Side-chain swaps in a minibinder for a Stentor UBC core protein

The target is a UBC core domain-containing protein from Stentor coeruleus.

Target sequence: MNNHIRRMMNEYNSYQKNRPDYIKVKPLNENLTEFYVILKVFAGTLFENGYFELKYDVGFDYPWRPPNVVFITPLYHPNISNDGIVHIDILKDQWSPALSLLPVLITLHSLLQYPYLSSPCNPEFQFHWQQNEDNCKRKAIEMCYLYAYSQPLEWDD

Starting binder sequence: MSDDSEKYYVLIGYAMSKANPEGMEEPKKKGGKLYEEDPEKAINILAENSYMTKEEAKKALEEVKNQ

Here is the predicted structure of the unmutated complex.
């Protein structure tokens, strides 16, 4: 058994034992190298009550390199570009092999729950924020209305 | 605070001590405060959900507390 596959088996088992009710993880293959993930955002903030789907993949060199994370649900977010790529340091140069599935997913959830609008890593968002903050918030809310408020079928299975 | 909330803030505190969106100061403070109030619980949460020993988890949480 390859090292990255054995590592992911342990991480997935840990997730199953410790699953929070706002995260759902489903394997897409038996090797446990590709996952479909749903994050449910809490009430009270910009992306509130939204369901955000993403793909979470590991390569042969995991855990020495970070997972590849791509959001499937379209959204307008200061740290996530239009193609769904997440721009956060723990998925880049601050990755640590001590991180695992659940801590990464909780971190991604926190980016949706507590978006920091005033200093975005996304240059397109930064440009529009400087022009009109209310328009950026409105666009984020409109994208949620269009794409994030239908509960995925996989949420309840 | 519920067990799910404690797990949430402890794990955010660790992960975001390395990353930087500035808007995460309050969740990071909550993680550090949980470590101060019940260090053994916070250490266990981090160690059980990460690939680190309890000693490594303690060191990581000391860094979170000091931010």
């Amino acid at each position: 058994m390859n090292n990255h596959i054995r590592r992911m088996m342990n991480e997935y088992n840990s997730y199953q034992k410790n699953r929070p009710d706002y995260i759902k993880v489903k394997p897409l293959n038996e090797n446990l190298t590709e996952f479909y993930v749903i994050l449910k955002v809490f009430a009270g903030t910009l992306f509130e009550n939204g369901y955000f789907e993403l793909k979470y993949d590991v390569g042969f060199d995991y855990p020495w390199r970070p997972p590849n994370v791509v959001f499937i649900t379209p959204l307008y977010h200061p740290n996530i570009s239009n193609d769904g790529i997440v721009h956060i340091d723990i998925l880049k140069d601050q990755w640590s092999p001590a991180l695992s599935l659940l801590p990464v997913l909780i971190t991604l959830h926190s980016l949706l729950q507590y978006p920091y609008l005033s200093s975005p890593c996304n240059p397109e968002f930064q440009f529009h924020w400087q022009q009109n903050e209310d328009n950026c918030k409105r666009k984020a809310i409109e994208m949620c209305y269009l794409y994030a408020y239908s509960q995925p079928l996989e949420w309840d299975d | 605070m519920s067990d799910d909330s404690e797990k949430y803030y402890v794990l955010i505190g660790y992960a975001m001590s390395k990353a930087n969106p500035e808007g995460m100061e309050e969740p990071k403070k909550k993680g550090g405060k949980l470590y101060e109030e019940d260090p053994e619980k916070a250490i266990n949460i981090l160690a059980e959900n990460s690939y680190m020993t309890k000693e490594e988890a303690k060191k990581a949480l000391e860094e979170v507390k000091n931010q």

None of these binders has been made or tested, and every structure and binding effect described here is a computed prediction.

The first trial, L11->Y in the binder's first helix, is predicted to be very harmful. In the starting design, which serves as the baseline, L11 rests against the target's P103. With tyrosine, the binder has no reliable modelled placement on the target. A plausible reading is that a rigid aromatic ring fits poorly where the smaller leucine meets the proline.

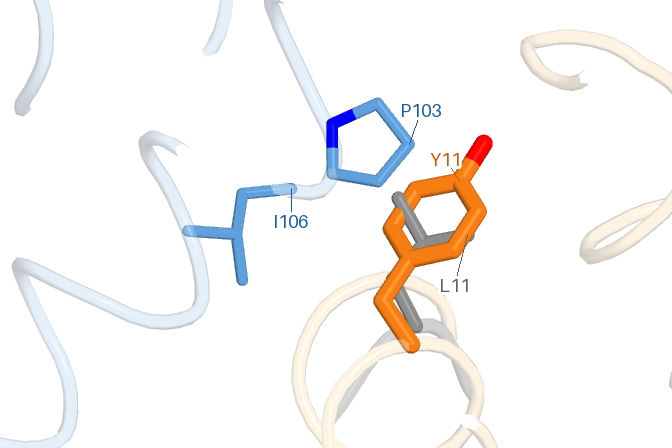
L11->Y is shown with the target's P103 and I106, with the old side chain in gray, the new one in orange and target residues in blue. Each close-up shows one of several predicted models, with close polar atoms joined by dashes; a bond that most other predictions lack is treated as absent in the text.

With M52->T, in a binder loop, predicted affinity falls sharply. M52 only grazes the target's A98, yet the threonine variant cannot be placed with confidence. So light a contact does not explain the loss, though a short, branched side chain might disturb the shape of the loop.

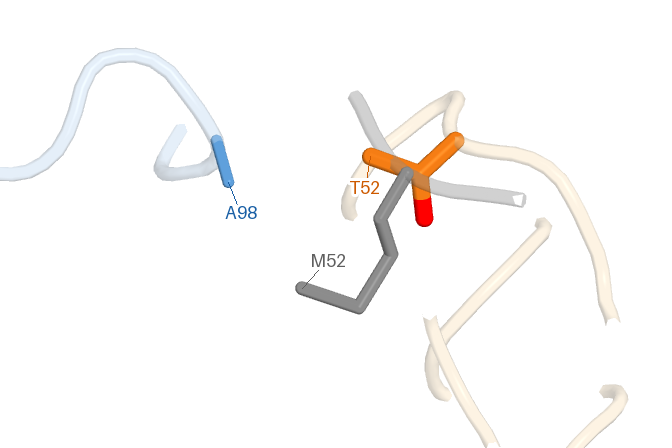
M52->T is shown near the target's A98, with the variant laid onto the earlier design's pose.

The swap A19->G, in the first helix, is predicted to be harmless, with no real gain either. The alanine lies against the target's I88, whereas glycine only brushes D89 and I90. Elsewhere, the binder's Y8 gains a hydrogen bond to the backbone of the target's S110. The alanine's methyl group appears dispensable, but the baseline stays as it is.

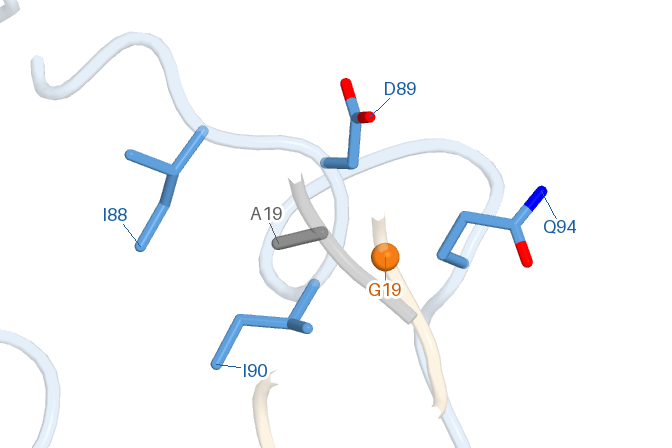
A19->G is shown with the target's I88, D89, I90 and Q94.

Y8->F, also in the first helix, ranks far worse. Y8 nestles among the target's Y22, F42, I106, H109 and S110 and forms a hydrogen bond with H109. Phenylalanine keeps the ring and lacks only the hydroxyl, yet the variant has no dependable binding pose. This suggests that the site needs a polar anchor as well as a ring to fill it.

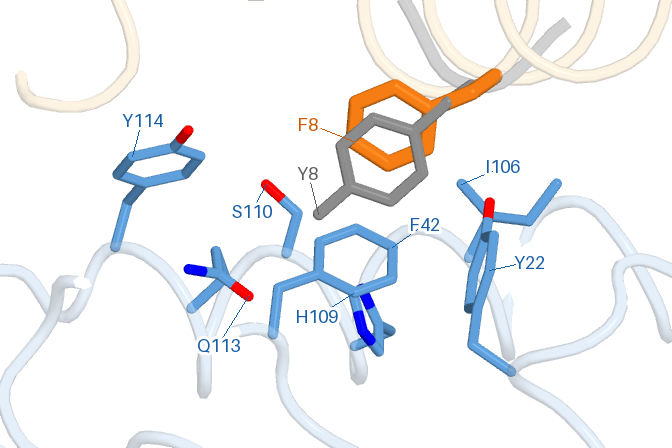
Y8->F is shown among the target's Y22, F42, I106, H109, S110, Q113 and Y114.

Predicted affinity increases with D3->F, in the loop at the binder's N-terminus. The aspartate has no consistent contact with the target, while phenylalanine settles against Y22 and F42, two target rings that the binder's Y8 also touches. Trading a charge for a ring probably extends this aromatic cluster and covers more nonpolar surface. Along the first helix, K7 now reaches the target's I106, Y8 gains a hydrogen bond to the backbone of the target's S110, and A15 loses touch with the target's T107. The D3->F design becomes the baseline.

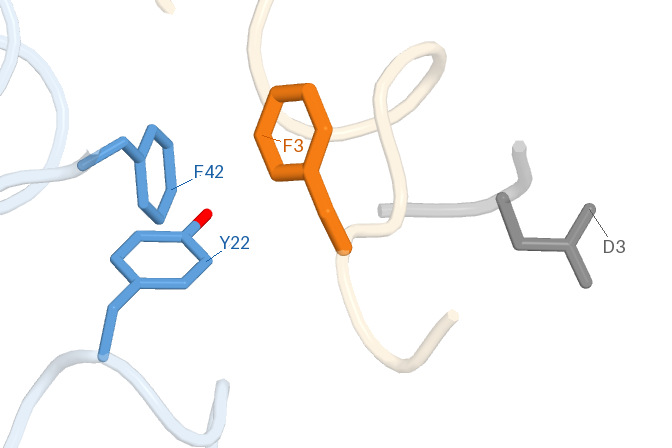
D3->F is shown with the target's Y22 and F42, with the old binder laid onto the new pose.

P27->L, in the binder's second helix, underperforms the new baseline in silico. Both proline and leucine lie against the target's Y114. The binder's A15 regains the target's T107, but the binder's Y9 no longer packs against Y114. The compact proline may leave room for Y9 to share that tyrosine, or its rigidity may help to set the local shape.

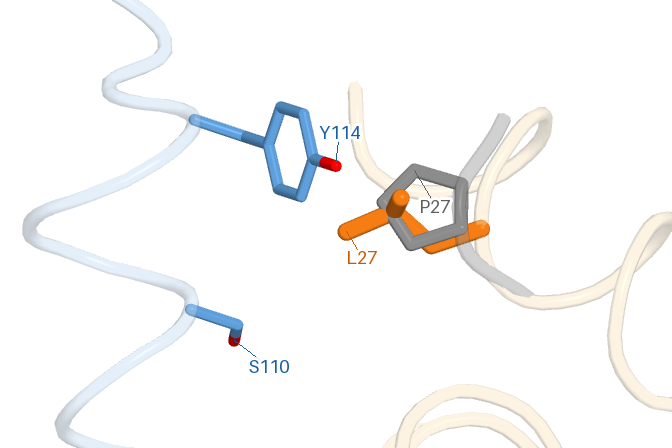
P27->L is shown beside the target's S110 and Y114.

Back in the N-terminal loop, S2->R is predicted to be strongly harmful. The serine makes only glancing contact with the target's D21. Arginine could in principle form a salt bridge with that aspartate, but the variant yields no trustworthy pose. The contacts do not explain why, and a nearby opposite charge is evidently no guarantee of a predicted gain.

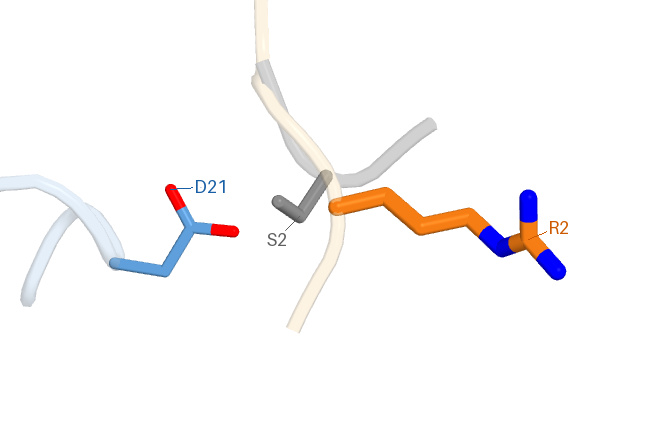
S2->R is shown near the target's D21.

Predicted affinity decreases steeply with S50->G. This binder loop residue skims the target's A98, S100 and P103, and with glycine the binder's position becomes uncertain. Because the serine's own contacts are so light, the likelier cause is added flexibility, which could unsettle the neighbouring Y51 where the binder's loop meets the target.

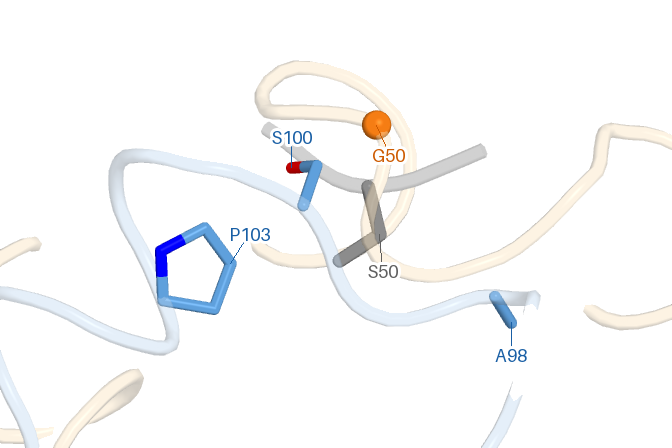
S50->G is shown with the target's A98, S100 and P103, with the variant laid onto the earlier design's pose.

The swap I12->A, in the first helix, outperforms the baseline in silico by a wide margin. Isoleucine presses against I106 and S110 on a target helix, whereas alanine only just reaches I106, T107 and S110. The binder shifts its pose, and its L11 gains contact with the target's I106, its A15 with T107 and its M16 with Y116. In exchange, the binder's K7 gives up the target's I106 and a hydrogen bond to the backbone of N18, and the binder's Y14 leaves the target's L99.

The isoleucine seems to have acted as a wedge, and removing its bulk may let the two helices sit together more comfortably. A hydrophobic contact can therefore be worth giving up if its neighbours fit better without it. The baseline now carries D3->F/I12->A.

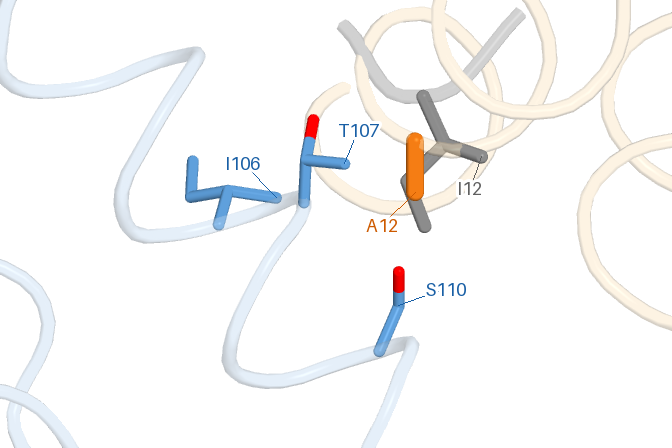
I12->A is shown facing the target's I106, T107 and S110.

E26->S, in the second helix, ranks worse than this baseline. Glutamate and serine both touch the target's Y114, so the contacts offer no clear cause. The longer glutamate may cover more of the ring, and it generally suits a helix better than serine does.

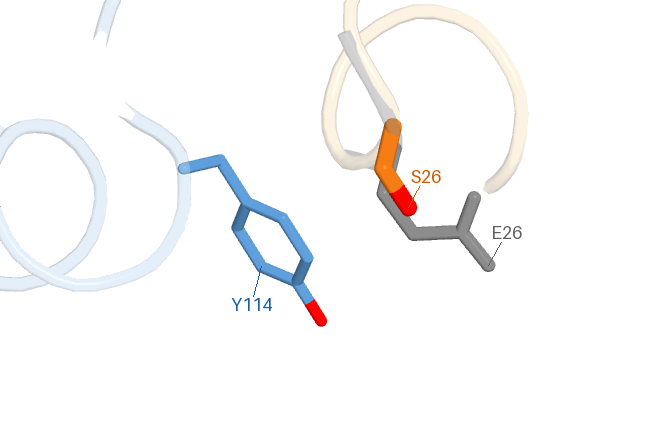
E26->S is shown next to the target's Y114.

Predicted affinity falls with Y51->E. From its loop, the binder's Y51 lies against the target's R7, A98 and S100, and its backbone forms a hydrogen bond with the backbone of A98. Glutamate keeps that bond and the contacts with R7 and A98, but loses S100. Although a negative charge might seem a good match for R7, the broad tyrosine ring apparently suits this surface better.

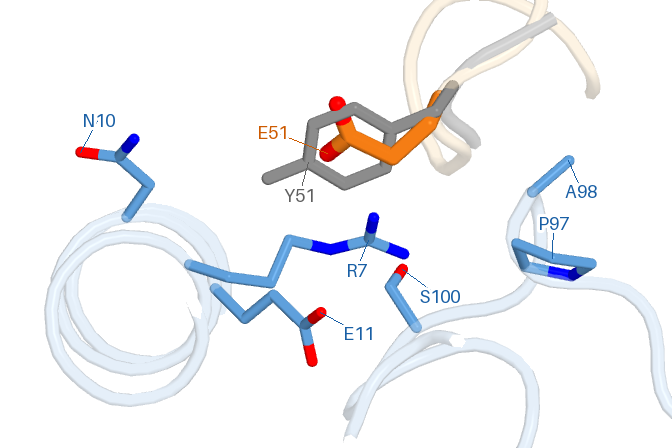
Y51->E is shown with the target's R7, N10, E11, P97, A98 and S100.

E25->L, in the loop before the second helix, leaves predicted affinity essentially unchanged. The glutamate lightly brushes the target's Y114, Y116 and S118, and leucine finds no lasting partner at all. The binder's M16 also loses the target's Y116. Position 25 seems to lie at the rim of the interface, where a nonpolar side chain has little to bury, and the swap is not kept.

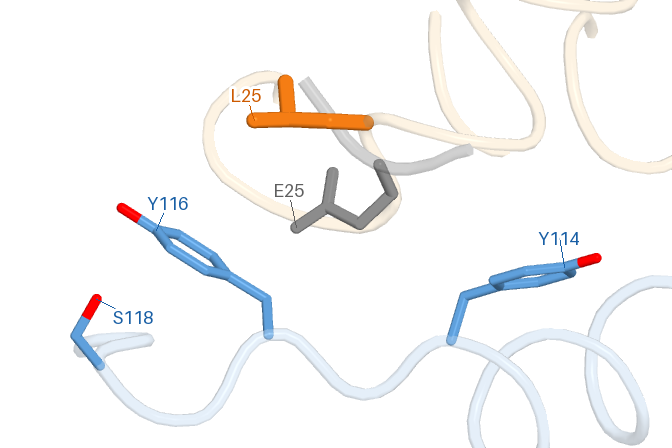
E25->L is shown near the target's Y114, Y116 and S118.

In the first helix, M16->W ranks about level with the baseline. Methionine leans on the target's Y116, while tryptophan lies against I88, T107 and L111 and forms a hydrogen bond with S110. The binder's next loop also changes partners: its P21 gains the target's Y116 as its N20 loses it, and its M24 meets the target's S110 and Y114. There is room for a large ring here, but the new contacts may only offset the cost of rearranging. The baseline keeps methionine.

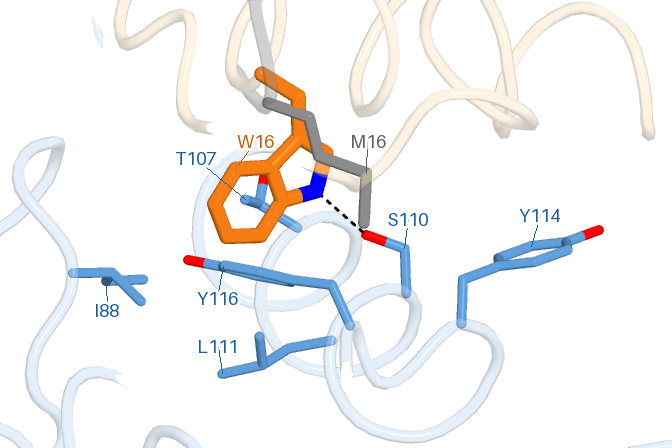
M16->W is shown among the target's I88, T107, S110, L111, Y114 and Y116.

A12->N brings a large decrease in predicted affinity. Where alanine scarcely meets the target's helix, asparagine presses against the target's S110 and forms a hydrogen bond with it. The binder's M16 and N20 both lose the target's Y116. New contacts form between the binder's M16 and the target's T107 and between the binder's M24 and the target's L111, and the backbone of the binder's E22 forms a hydrogen bond with Y116. Since alanine ranks far above both isoleucine and asparagine, small size appears to matter more here than either hydrophobic contact or a hydrogen bond.

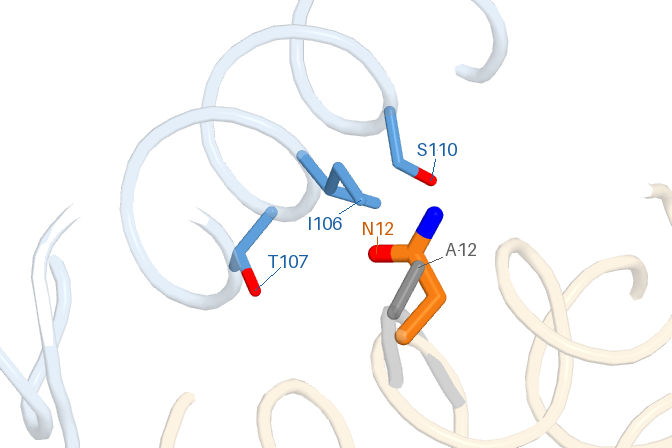
A12->N is shown facing the target's I106, T107 and S110.

L11->F is predicted to be harmful. In the current baseline, L11 spans the target's P103 and I106, while phenylalanine reaches only P103. The binder's K7 and Y14 recover their contacts with the target's I106 and L99, respectively, which partly undoes the changes that came with I12->A. Together with the earlier tyrosine result, this suggests that leucine's shape fits the spot better than an aromatic ring does.

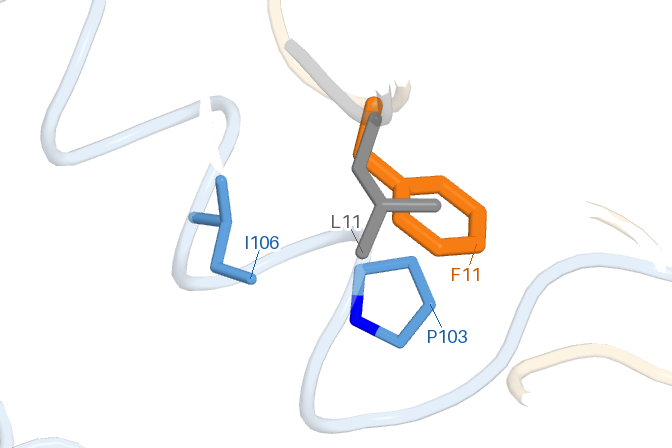
L11->F is shown with the target's P103 and I106.

The conservative swap E25->D is predicted to be harmless but no improvement. Aspartate sits against the target's Y116, which glutamate only skims. The binder's M16 moves from that tyrosine to the target's L111, and the binder's Y14 picks up the target's L99. With glutamate, leucine and aspartate all ranking alike, position 25 looks tolerant, and the baseline is unchanged.

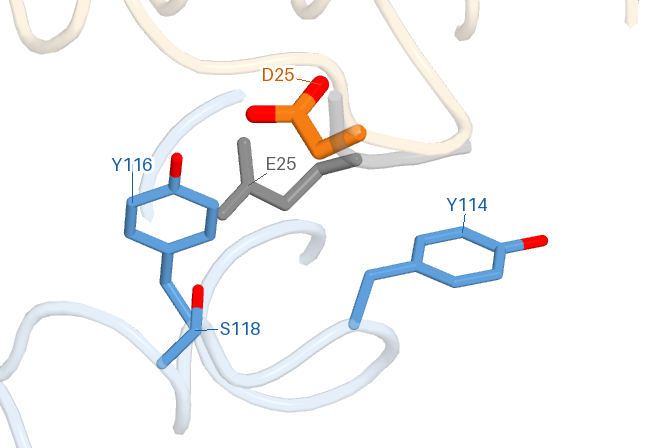
E25->D is shown near the target's Y114, Y116 and S118.

With Y51->G, predicted affinity falls a long way. The tyrosine's contacts with the target's R7 and S100 disappear, as does the backbone hydrogen bond to A98, leaving only a faint touch on A98. Glutamate preserves that bond and is less damaging. The side chain at 51 therefore seems both to cover target surface and to help hold the binder's backbone in position.

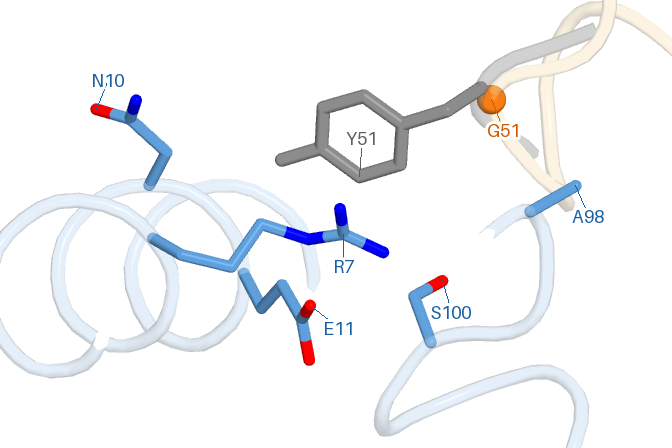
Y51->G is shown with the target's R7, N10, E11, A98 and S100.

The best design overall carries D3->F/I12->A. It ranks far better than the starting binder, and its interface is modelled with confidence.

Final binder sequence: MSFDSEKYYVLAGYAMSKANPEGMEEPKKKGGKLYEEDPEKAINILAENSYMTKEEAKKALEEVKNQ

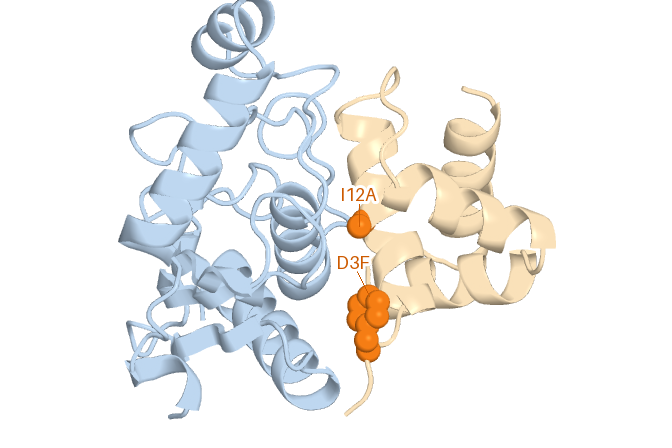
The whole final complex is shown with the target in pale blue, the binder in pale orange and the side chains changed by D3->F/I12->A as orange spheres.

For this target, the predictions favor an interface built around the binder's first helix. Binder position 8 calls for tyrosine, with its ring among the target's Y22, F42 and I106 and its hydroxyl available for hydrogen bonding near H109 and S110. A phenylalanine at binder position 3 adds to the same aromatic patch. Facing the target's helix from P103 to S110, the binder does best with leucine at 11 and a small alanine at 12, accompanied by A15 against the target's I90 and T107.

Two flanking regions complete the predicted interface. The binder's Y9, E26 and P27 gather around the target's Y114, and both the glutamate and the proline rank above the replacements tried. On the other flank, the binder's Y51 covers the target's R7, A98 and S100 and pairs with the backbone of A98, and the predictions favor keeping S50 and M52 on either side of it. Binder positions 16, 19 and 25 accept the swaps tried without gaining from them.

The predictions argue against losing the hydroxyl at binder position 8, placing an aromatic ring at 11, or adding bulk at 12, even when it brings a hydrogen bond. They also disfavor glycine at 50 or 51, threonine at 52, and the seemingly complementary charges of arginine at 2 and glutamate at 51.